The target is the phage head completion protein from Lutibacter.

Target sequence: MNKKPQIGTLNQPVILNKITTVVSETGQKSKSEVQFINPLWAYLDDVSGNESVDGKVIALNVRKYTVRYNEEILTEGDKMVIVDADGSYNIHSIEQLGRKTYLVLKCSKRE

Starting antibody Fv, numbered sequentially along each chain: VH: EVQLVESGGGLVQPGGSLRLSCAASGFTFTDYYIHWVRQAPGKGLEWVGWIDPLVGDTDYADSVKGRFTISADTSKNTAYLQMNSLRAEDTAVYYCARGEIFGGELDYWGQGTLVTVSS VL: DIQMTQSPSSLSASVGDRVTITCRASQDIHGALAWYQQKPGKAPKLLIYSADKLQSGVPSRFSGSGSGTDFTLTISSLQPEDFATYYCQQAYVSRFTFGQGTKVEIK

A model of the two together, with the target as the first chain:
Amino acid sequence: MNKKPQIGTLNQPVILNKITTVVSETGQKSKSEVQFINPLWAYLDDVSGNESVDGKVIALNVRKYTVRYNEEILTEGDKMVIVDADGSYNIHSIEQLGRKTYLVLKCSKRE
Amino acid sequence: EVQLVESGGGLVQPGGSLRLSCAASGFTFTDYYIHWVRQAPGKGLEWVGWIDPLVGDTDYADSVKGRFTISADTSKNTAYLQMNSLRAEDTAVYYCARGEIFGGELDYWGQGTLVTVSS
Amino acid sequence: DIQMTQSPSSLSASVGDRVTITCRASQDIHGALAWYQQKPGKAPKLLIYSADKLQSGVPSRFSGSGSGTDFTLTISSLQPEDFATYYCQQAYVSRFTFGQGTKVEIK
């Protein structure tokens, strides 16, 4: 069930970073985190609580962030990290809400 | 090329009304916010409000909330600032400016239109 | 609202001088700061966004720095065309407030 964000509730500012792979002169790969969008205004739907995975109870801090549509977020968002006031979140799935108007980002807390 | 052109400024009496227009070209109108920023003579910049033309969301400075209304006509690529209950302190050059749909940076500005509120 | 305080209000400098303008936010704006240049009779022009990123077409003598609440615009070698008023603006949350401006005059 798709639900339009309430008008004026895209007021949670977060930072959106990209994770890129850097290859050293010796061919070693490492990841670097580069700021992409600051601020990204979002509607926060904090879906926190315990989830069951493979019959095990796992305490997850799962969040949904609704943001205005952006093509790069839609296509590359799974390589991006949201930085909020309480920490960083990996983006695991991205769903459109409406036709090119909003994106819903399902996220989980990074360690 | 990105252009924003304000029009509709002029002399108006206190308590009166005036509508400003911001005609946009050179970009996809619904991909950006349109902001209004004003500058009283000899003074600094004051943010007035913004609109998201795609969905119709707006926000306003406290100094104008309830008196000013921002709207957009996407078929004309034009934003409007309806100013009601005007006061002498509303006298300013009014700019429209383009912002990304995140953050408040204003990358392109119009030339401004002067509004004078005087008895 | 987040208040933005610029310093100094005005300054005079010679061509070739290094000029520094500071801006303080009343609360953390997480690097979401813009700098604008306004010449007399003209609209403002964006110079710096995200505190330290140079807008396209802006000369490299302009640079920005800072984080949290304290930010700096630097002109490394002042040119005659840099006579203008400079404004900082918090771009973090609506309602996007500006500093009061810094007027730069060439001696």

All structures and binding outcomes described here are predicted rather than measured.

## Design 1: light-chain Ser94

Changing light-chain serine 94 to threonine leaves the modelled interaction about the same. Ser94, in CDR-L3, only grazes target Trp41, and threonine, despite its extra methyl group, makes no consistent contact with the target. The starting antibody remains the working design.

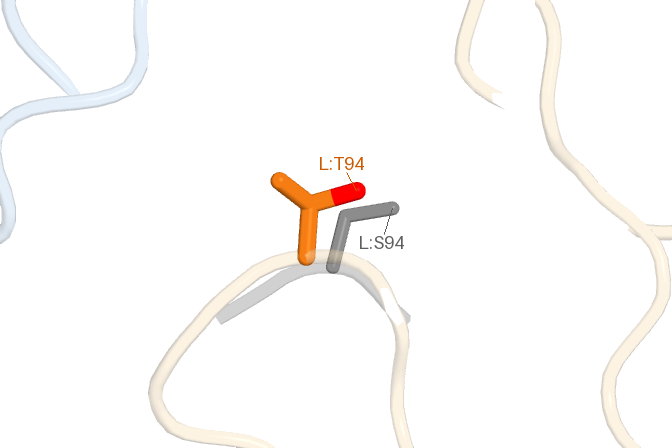
Light-chain serine 94 (gray) to threonine (orange), with target residues, blue in the close-ups, too distant to appear here. Here and below, any dashes link polar atoms that lie close in one sampled model; the text goes by what most predictions agree on, which may be fewer bonds.

## Design 2: light-chain Tyr92

The replacement of light-chain tyrosine 92 to arginine underperforms by a wide margin in silico. Tyr92, in CDR-L3, rests against target Pro13 and Pro39 and forms a backbone hydrogen bond with target Trp41. With arginine, the antibody cannot be placed reliably. Aromatic rings pack well on prolines, and a flexible, charged chain is probably a poor substitute.

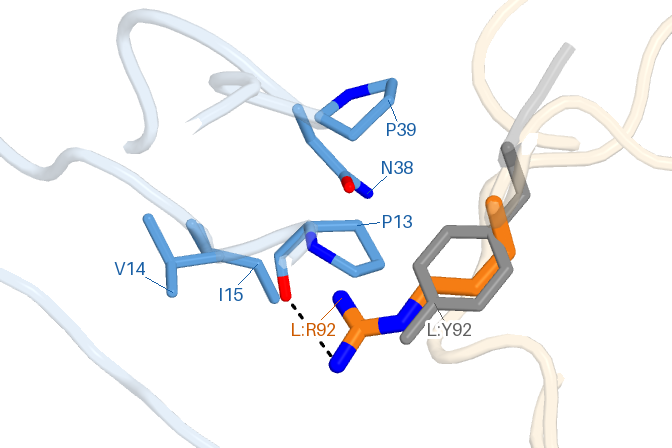
Light-chain tyrosine 92 to arginine, with target Pro13, Val14, Ile15, Asn38 and Pro39.

## Design 3: light-chain Tyr92

Changing light-chain tyrosine 92 to asparagine makes the antibody less likely to bind, by the model. No dependable binding arrangement emerges. Asparagine is short and polar, so it presumably cannot cover target Pro13 and Pro39 as the ring does.

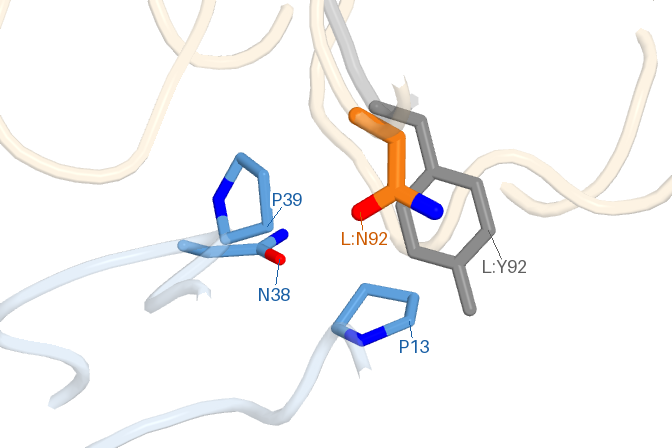
Light-chain tyrosine 92 to asparagine, overlaid on the working design's pose beside target Pro13, Asn38 and Pro39.

## Design 4: light-chain Tyr92

On going from light-chain tyrosine 92 to leucine, the modelled interaction gets much weaker. The geometry of the complex becomes uncertain. Leucine is nonpolar but branched, which suggests that the two target prolines need a broad, flat partner and that hydrophobicity alone is insufficient.

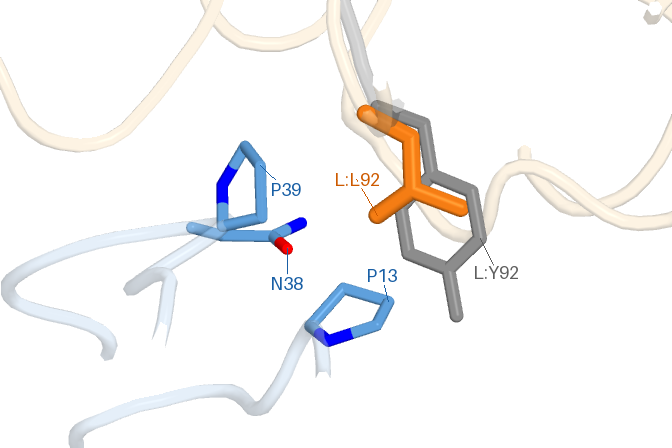
Light-chain tyrosine 92 to leucine, superimposed on the working design's pose with target Pro13, Asn38 and Pro39.

## Design 5: light-chain Ala32

Changing light-chain alanine 32 to glycine is expected to hurt considerably. Ala32, in CDR-L1, makes only glancing contact with target Asn38 and Pro39, yet without its methyl group the model finds no convincing complex. The methyl may fill a small space, or glycine may leave the loop too flexible.

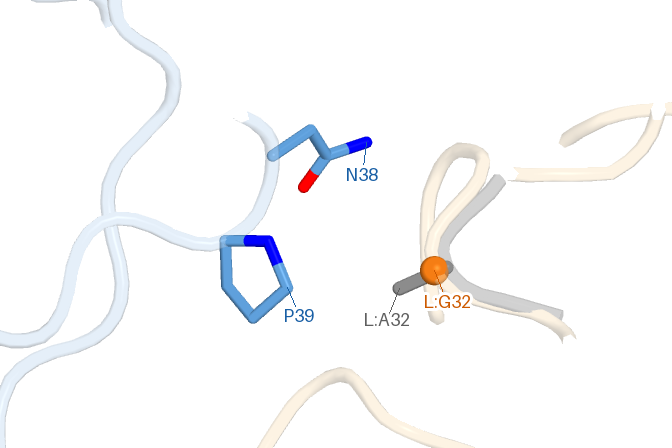
Light-chain alanine 32 to glycine, next to target Asn38 and Pro39.

## Design 6: heavy-chain Ile101

A change from heavy-chain isoleucine 101 to proline leaves the antibody far less likely to bind, by the model. Ile101, in CDR-H3, lies against target Arg68, whereas the variant has no well-defined position on the target. Proline probably gives up that packing, and it also restricts the backbone beside heavy-chain Phe102, which contacts target Ile37, Leu40 and Asn70.

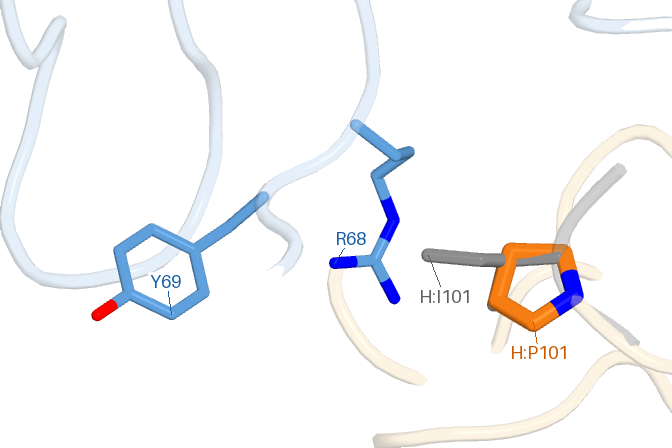
Heavy-chain isoleucine 101 to proline, overlaid on the working design's pose near target Arg68 and Tyr69.

## Design 7: light-chain Tyr92

With a change from light-chain tyrosine 92 to phenylalanine, the modelled interaction gets stronger. Phenylalanine preserves the packing against target Pro13 and Pro39 and the backbone hydrogen bond to target Trp41. Nearby, light-chain His30 gains contact with target Ile15, while light-chain Val93 loses its packing against target Pro13.

The ring thus appears to be the useful part of tyrosine, and dropping the hydroxyl may let the light chain settle better on this largely nonpolar patch. Light-chain Phe92 enters the working design.

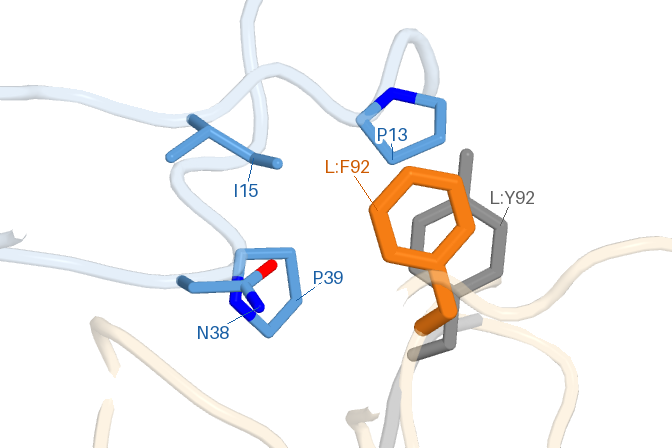
Light-chain tyrosine 92 to phenylalanine, among target Pro13, Ile15, Asn38 and Pro39.

## Design 8: light-chain Gly31

The design changing light-chain glycine 31 to lysine greatly underperforms the working design in silico. Gly31, in CDR-L1, has no persistent target contact, and the variant cannot be positioned with confidence, so contacts do not explain the loss. The loop may favor a backbone shape that glycine adopts more easily.

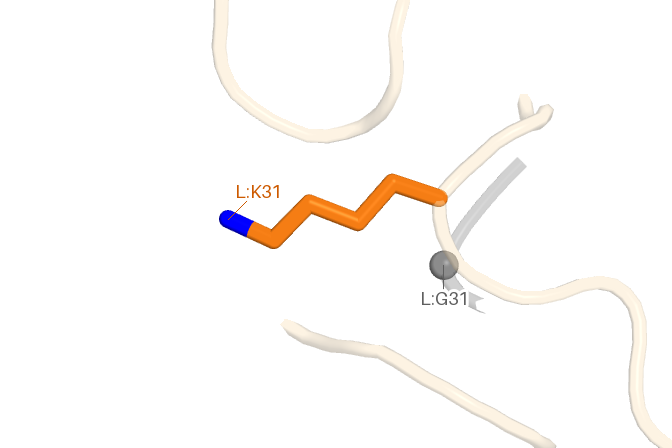
Light-chain glycine 31 to lysine, with no target residue near enough to draw.

## Design 9: heavy-chain Gly103

Changing heavy-chain glycine 103 to isoleucine sharply weakens the modelled interaction. Gly103, in CDR-H3, forms a hydrogen bond from its own backbone to that of target Pro39, and the variant yields no reliable complex. Such a bond requires the two main chains to approach closely, which a bulky, branched side chain probably obstructs.

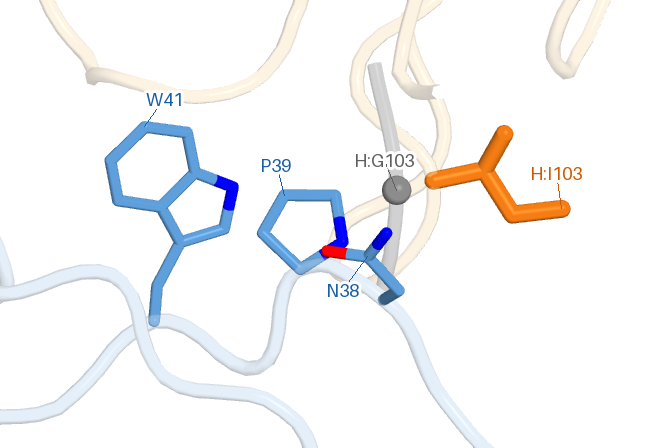
Heavy-chain glycine 103 to isoleucine, with target Asn38, Pro39 and Trp41.

## Design 10: heavy-chain Tyr33

A switch from heavy-chain tyrosine 33 to threonine is expected to hurt badly. Tyr33, in CDR-H1, sits against target Trp41, and with threonine the binding arrangement is unresolved. The much shorter side chain probably cannot reproduce the fit of tyrosine's ring and distal hydroxyl beside the indole.

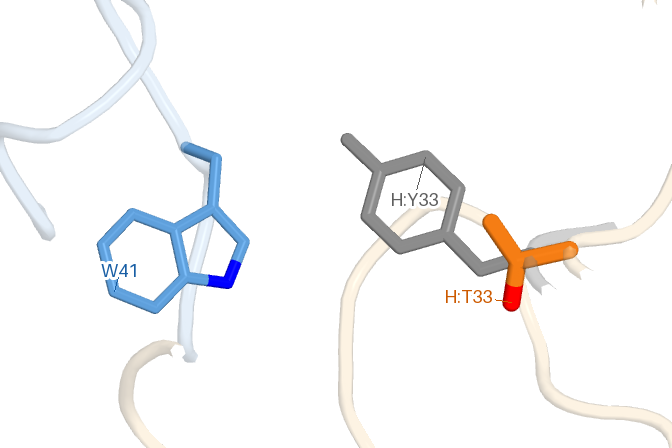
Heavy-chain tyrosine 33 to threonine, beside target Trp41.

## Design 11: light-chain Ala32

Going from light-chain alanine 32 to leucine makes binding much less likely, by the model. Alanine's slight contact with target Asn38 and Pro39 gives way to a complex of uncertain geometry. Since glycine also fares poorly, the site seems sized for a methyl group, with leucine likely to crowd it.

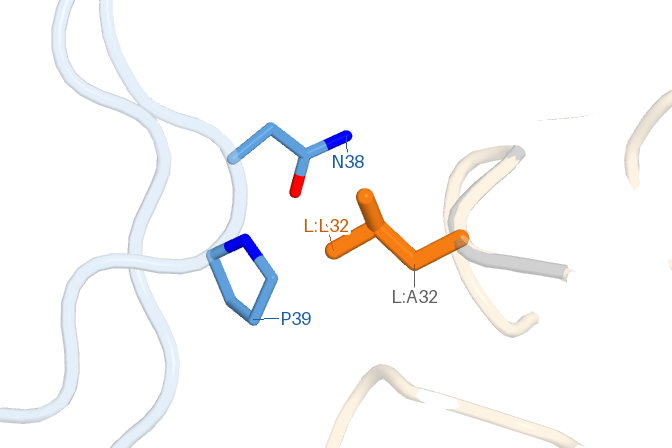
Light-chain alanine 32 to leucine, placed on the working design's pose next to target Asn38 and Pro39.

## Design 12: heavy-chain Glu100

After a change from heavy-chain glutamate 100 to tyrosine, the modelled interaction gets far weaker. Glu100, in CDR-H3, only brushes target Trp41. Tyrosine finds no lasting contact, and the antibody shifts on the target. Heavy-chain Val55 loses its packing with target Thr101, heavy-chain Asp57 its hydrogen bond to target Tyr102, and light-chain His30 its packing with target Ile15. The added bulk or lost charge apparently disturbs how both chains are seated.

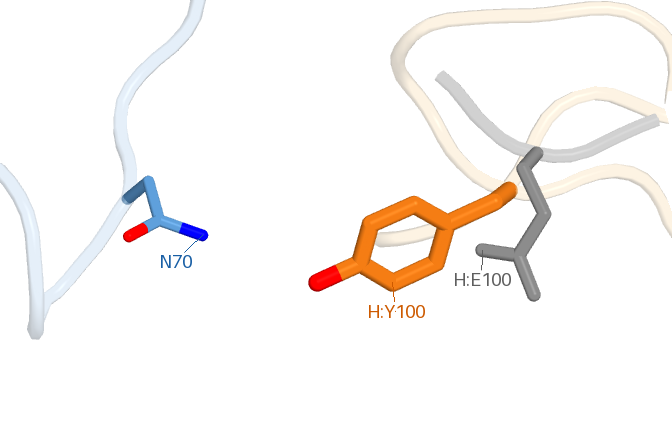
Heavy-chain glutamate 100 to tyrosine, with target Asn70.

## Design 13: heavy-chain Tyr33

The change from heavy-chain tyrosine 33 to phenylalanine underperforms severely in silico. Although a ring remains available to meet target Trp41, no trustworthy arrangement results. The hydroxyl therefore seems important here, in contrast to light-chain position 92, though tyrosine's packing contact does not reveal why.

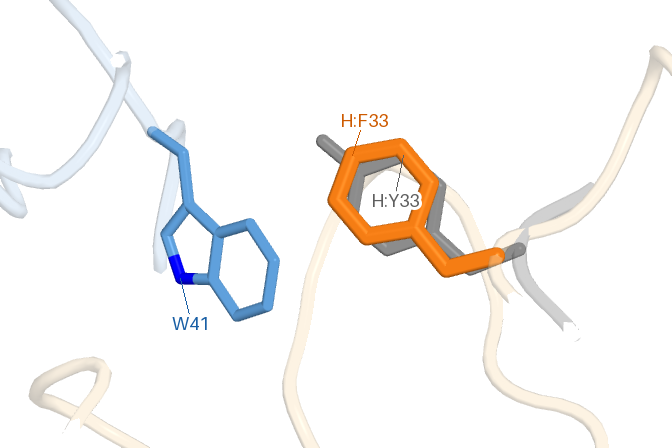
Heavy-chain tyrosine 33 to phenylalanine, alongside target Trp41.

## Design 14: heavy-chain Leu54

Changing heavy-chain leucine 54 to isoleucine is expected to hurt substantially. Leu54, in CDR-H2, nestles against target Arg68 and Thr101, while the variant has no clear placement. The two side chains are isomers of similar hydrophobicity, so shape is the likely cause: isoleucine branches closer to the backbone.

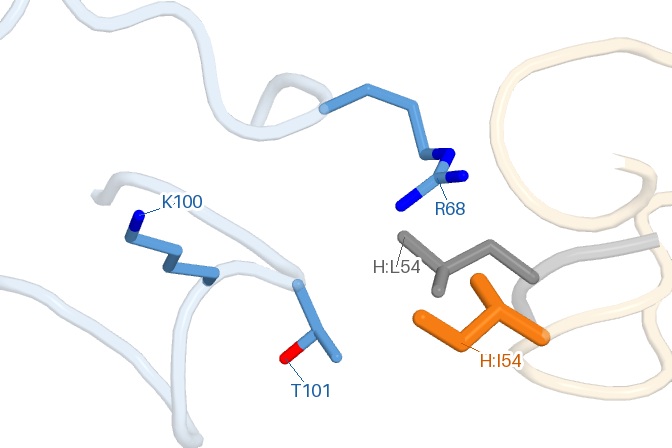
Heavy-chain leucine 54 to isoleucine, near target Arg68, Lys100 and Thr101.

## Design 15: light-chain Phe92

With a change from light-chain phenylalanine 92 to methionine, the antibody is far less likely to bind, by the model. Phenylalanine spans target Pro13 and Pro39, but methionine supports no credible complex. As with leucine, a nonpolar chain seems unable to stand in for a rigid aromatic face.

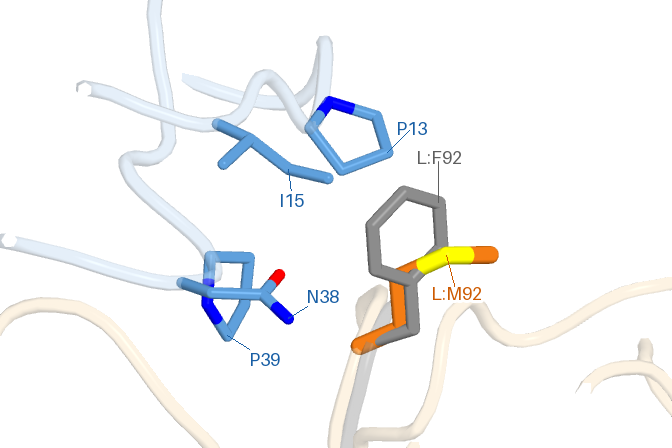
Light-chain phenylalanine 92 to methionine, overlaid on the working design's pose with target Pro13, Ile15, Asn38 and Pro39.

## Design 16: light-chain Ser94

Changing light-chain serine 94 to threonine, now alongside light-chain Phe92, outperforms the working design in silico. In this background serine already lies against target Trp41, and threonine keeps that contact, while heavy-chain Val55 loses its packing with target Thr101. These contacts alone do not account for the gain.

The same replacement is neutral in design 1, where serine scarcely reaches the tryptophan. Phe92 may position CDR-L3 so that the extra methyl group becomes useful. Light-chain Thr94 joins Phe92 in the working design.

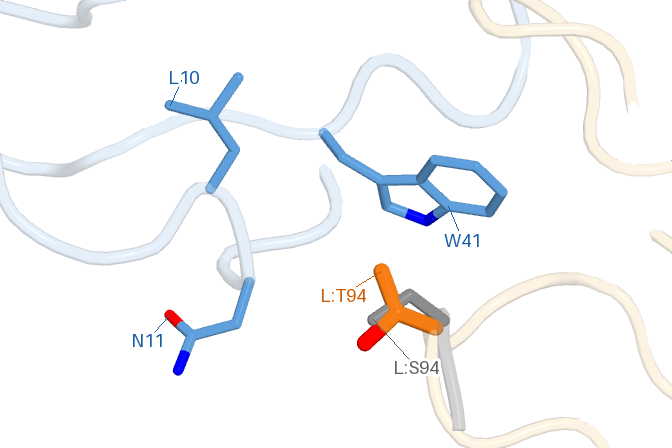
Light-chain serine 94 to threonine, with target Leu10, Asn11 and Trp41.

## Design 17: light-chain Gly31

In the updated working design, changing light-chain glycine 31 to lysine weakens the modelled interaction. Lysine makes a marginal contact with target Asn38, which glycine lacks, but neighboring light-chain His30 loses its backbone hydrogen bond to that residue. Packing returns between heavy-chain Val55 and target Thr101, and between light-chain Val93 and target Pro13, apparently without compensating. Both lysine designs are consistent with a disturbed CDR-L1 backbone, and glycine stays.

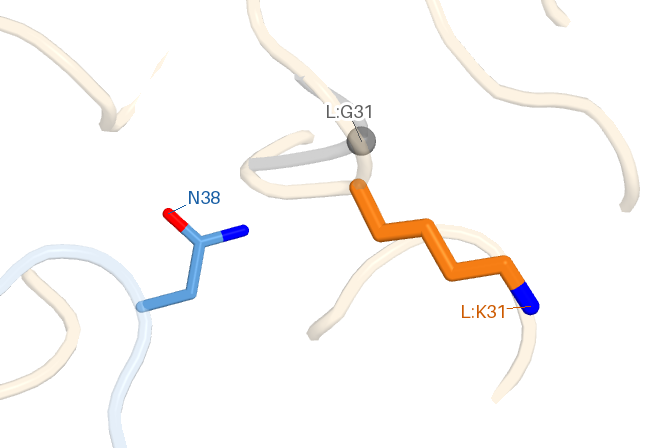
Light-chain glycine 31 to lysine, beside target Asn38.

## Design 18: heavy-chain Gly99

A change from heavy-chain glycine 99 to leucine is expected to hurt greatly. Gly99, at the start of CDR-H3, makes no regular contact with the target, and the variant's placement is uncertain, so contacts offer no explanation. A large side chain here may distort the loop that presents heavy-chain Ile101, Phe102 and Gly103.

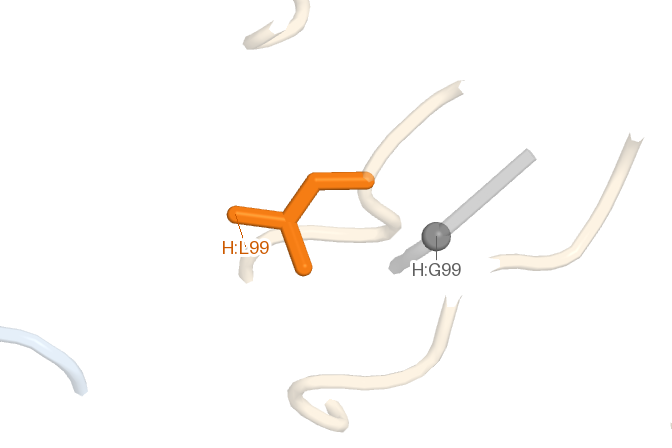
Heavy-chain glycine 99 to leucine, with no target residue close enough to show.

## The final design

The best design is design 16, which carries two replacements: light-chain tyrosine 92 to phenylalanine and light-chain serine 94 to threonine. It far outperforms the starting antibody in silico, and its interface is predicted with moderate confidence.

Final sequence: VH: EVQLVESGGGLVQPGGSLRLSCAASGFTFTDYYIHWVRQAPGKGLEWVGWIDPLVGDTDYADSVKGRFTISADTSKNTAYLQMNSLRAEDTAVYYCARGEIFGGELDYWGQGTLVTVSS VL: DIQMTQSPSSLSASVGDRVTITCRASQDIHGALAWYQQKPGKAPKLLIYSADKLQSGVPSRFSGSGSGTDFTLTISSLQPEDFATYYCQQAFVTRFTFGQGTKVEIK

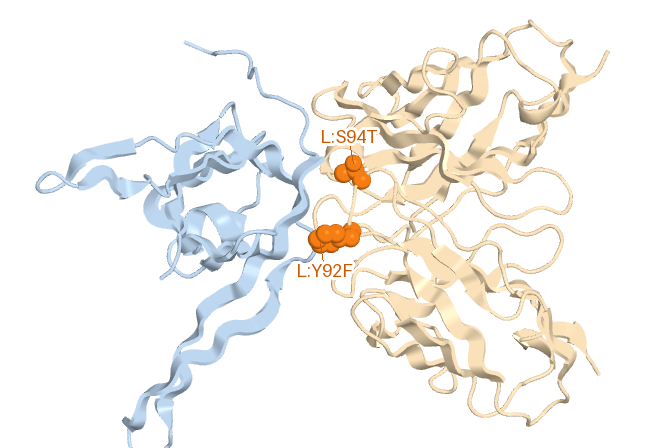
The whole final complex, with the target in pale blue, the antibody in pale orange and the side chains that differ from the start as orange spheres.

## What the target wants from a binder

The predictions favor an aromatic ring at light-chain position 92 to cover target Pro13 and Pro39, with phenylalanine ahead of tyrosine. Around target Trp41, they favor tyrosine at heavy-chain position 33, hydroxyl included, and threonine at light-chain position 94 once light-chain Phe92 is present. Against target Arg68, they favor the branched nonpolar side chains of heavy-chain Leu54 and Ile101.

Other modelled contacts come from positions that are never varied, so their preferences remain open. Heavy-chain Asp52 forms a salt bridge with target Arg68, and heavy-chain Thr30 a backbone hydrogen bond. Heavy-chain Phe102 covers target Ile37, Leu40, Arg68 and Asn70, and heavy-chain Val55 meets target Tyr102. Light-chain His30 engages target Ile15 and Asn38, while light-chain Phe96 adjoins target Trp41.

The predictions also favor keeping glycine at light-chain position 31 and heavy-chain positions 99 and 103, alanine at light-chain position 32, and glutamate at heavy-chain position 100. They argue against added bulk at these sites, even where target contact is slight, and against nonaromatic residues at light-chain position 92. Even the conservative replacements at heavy-chain positions 33 and 54 carry large predicted costs.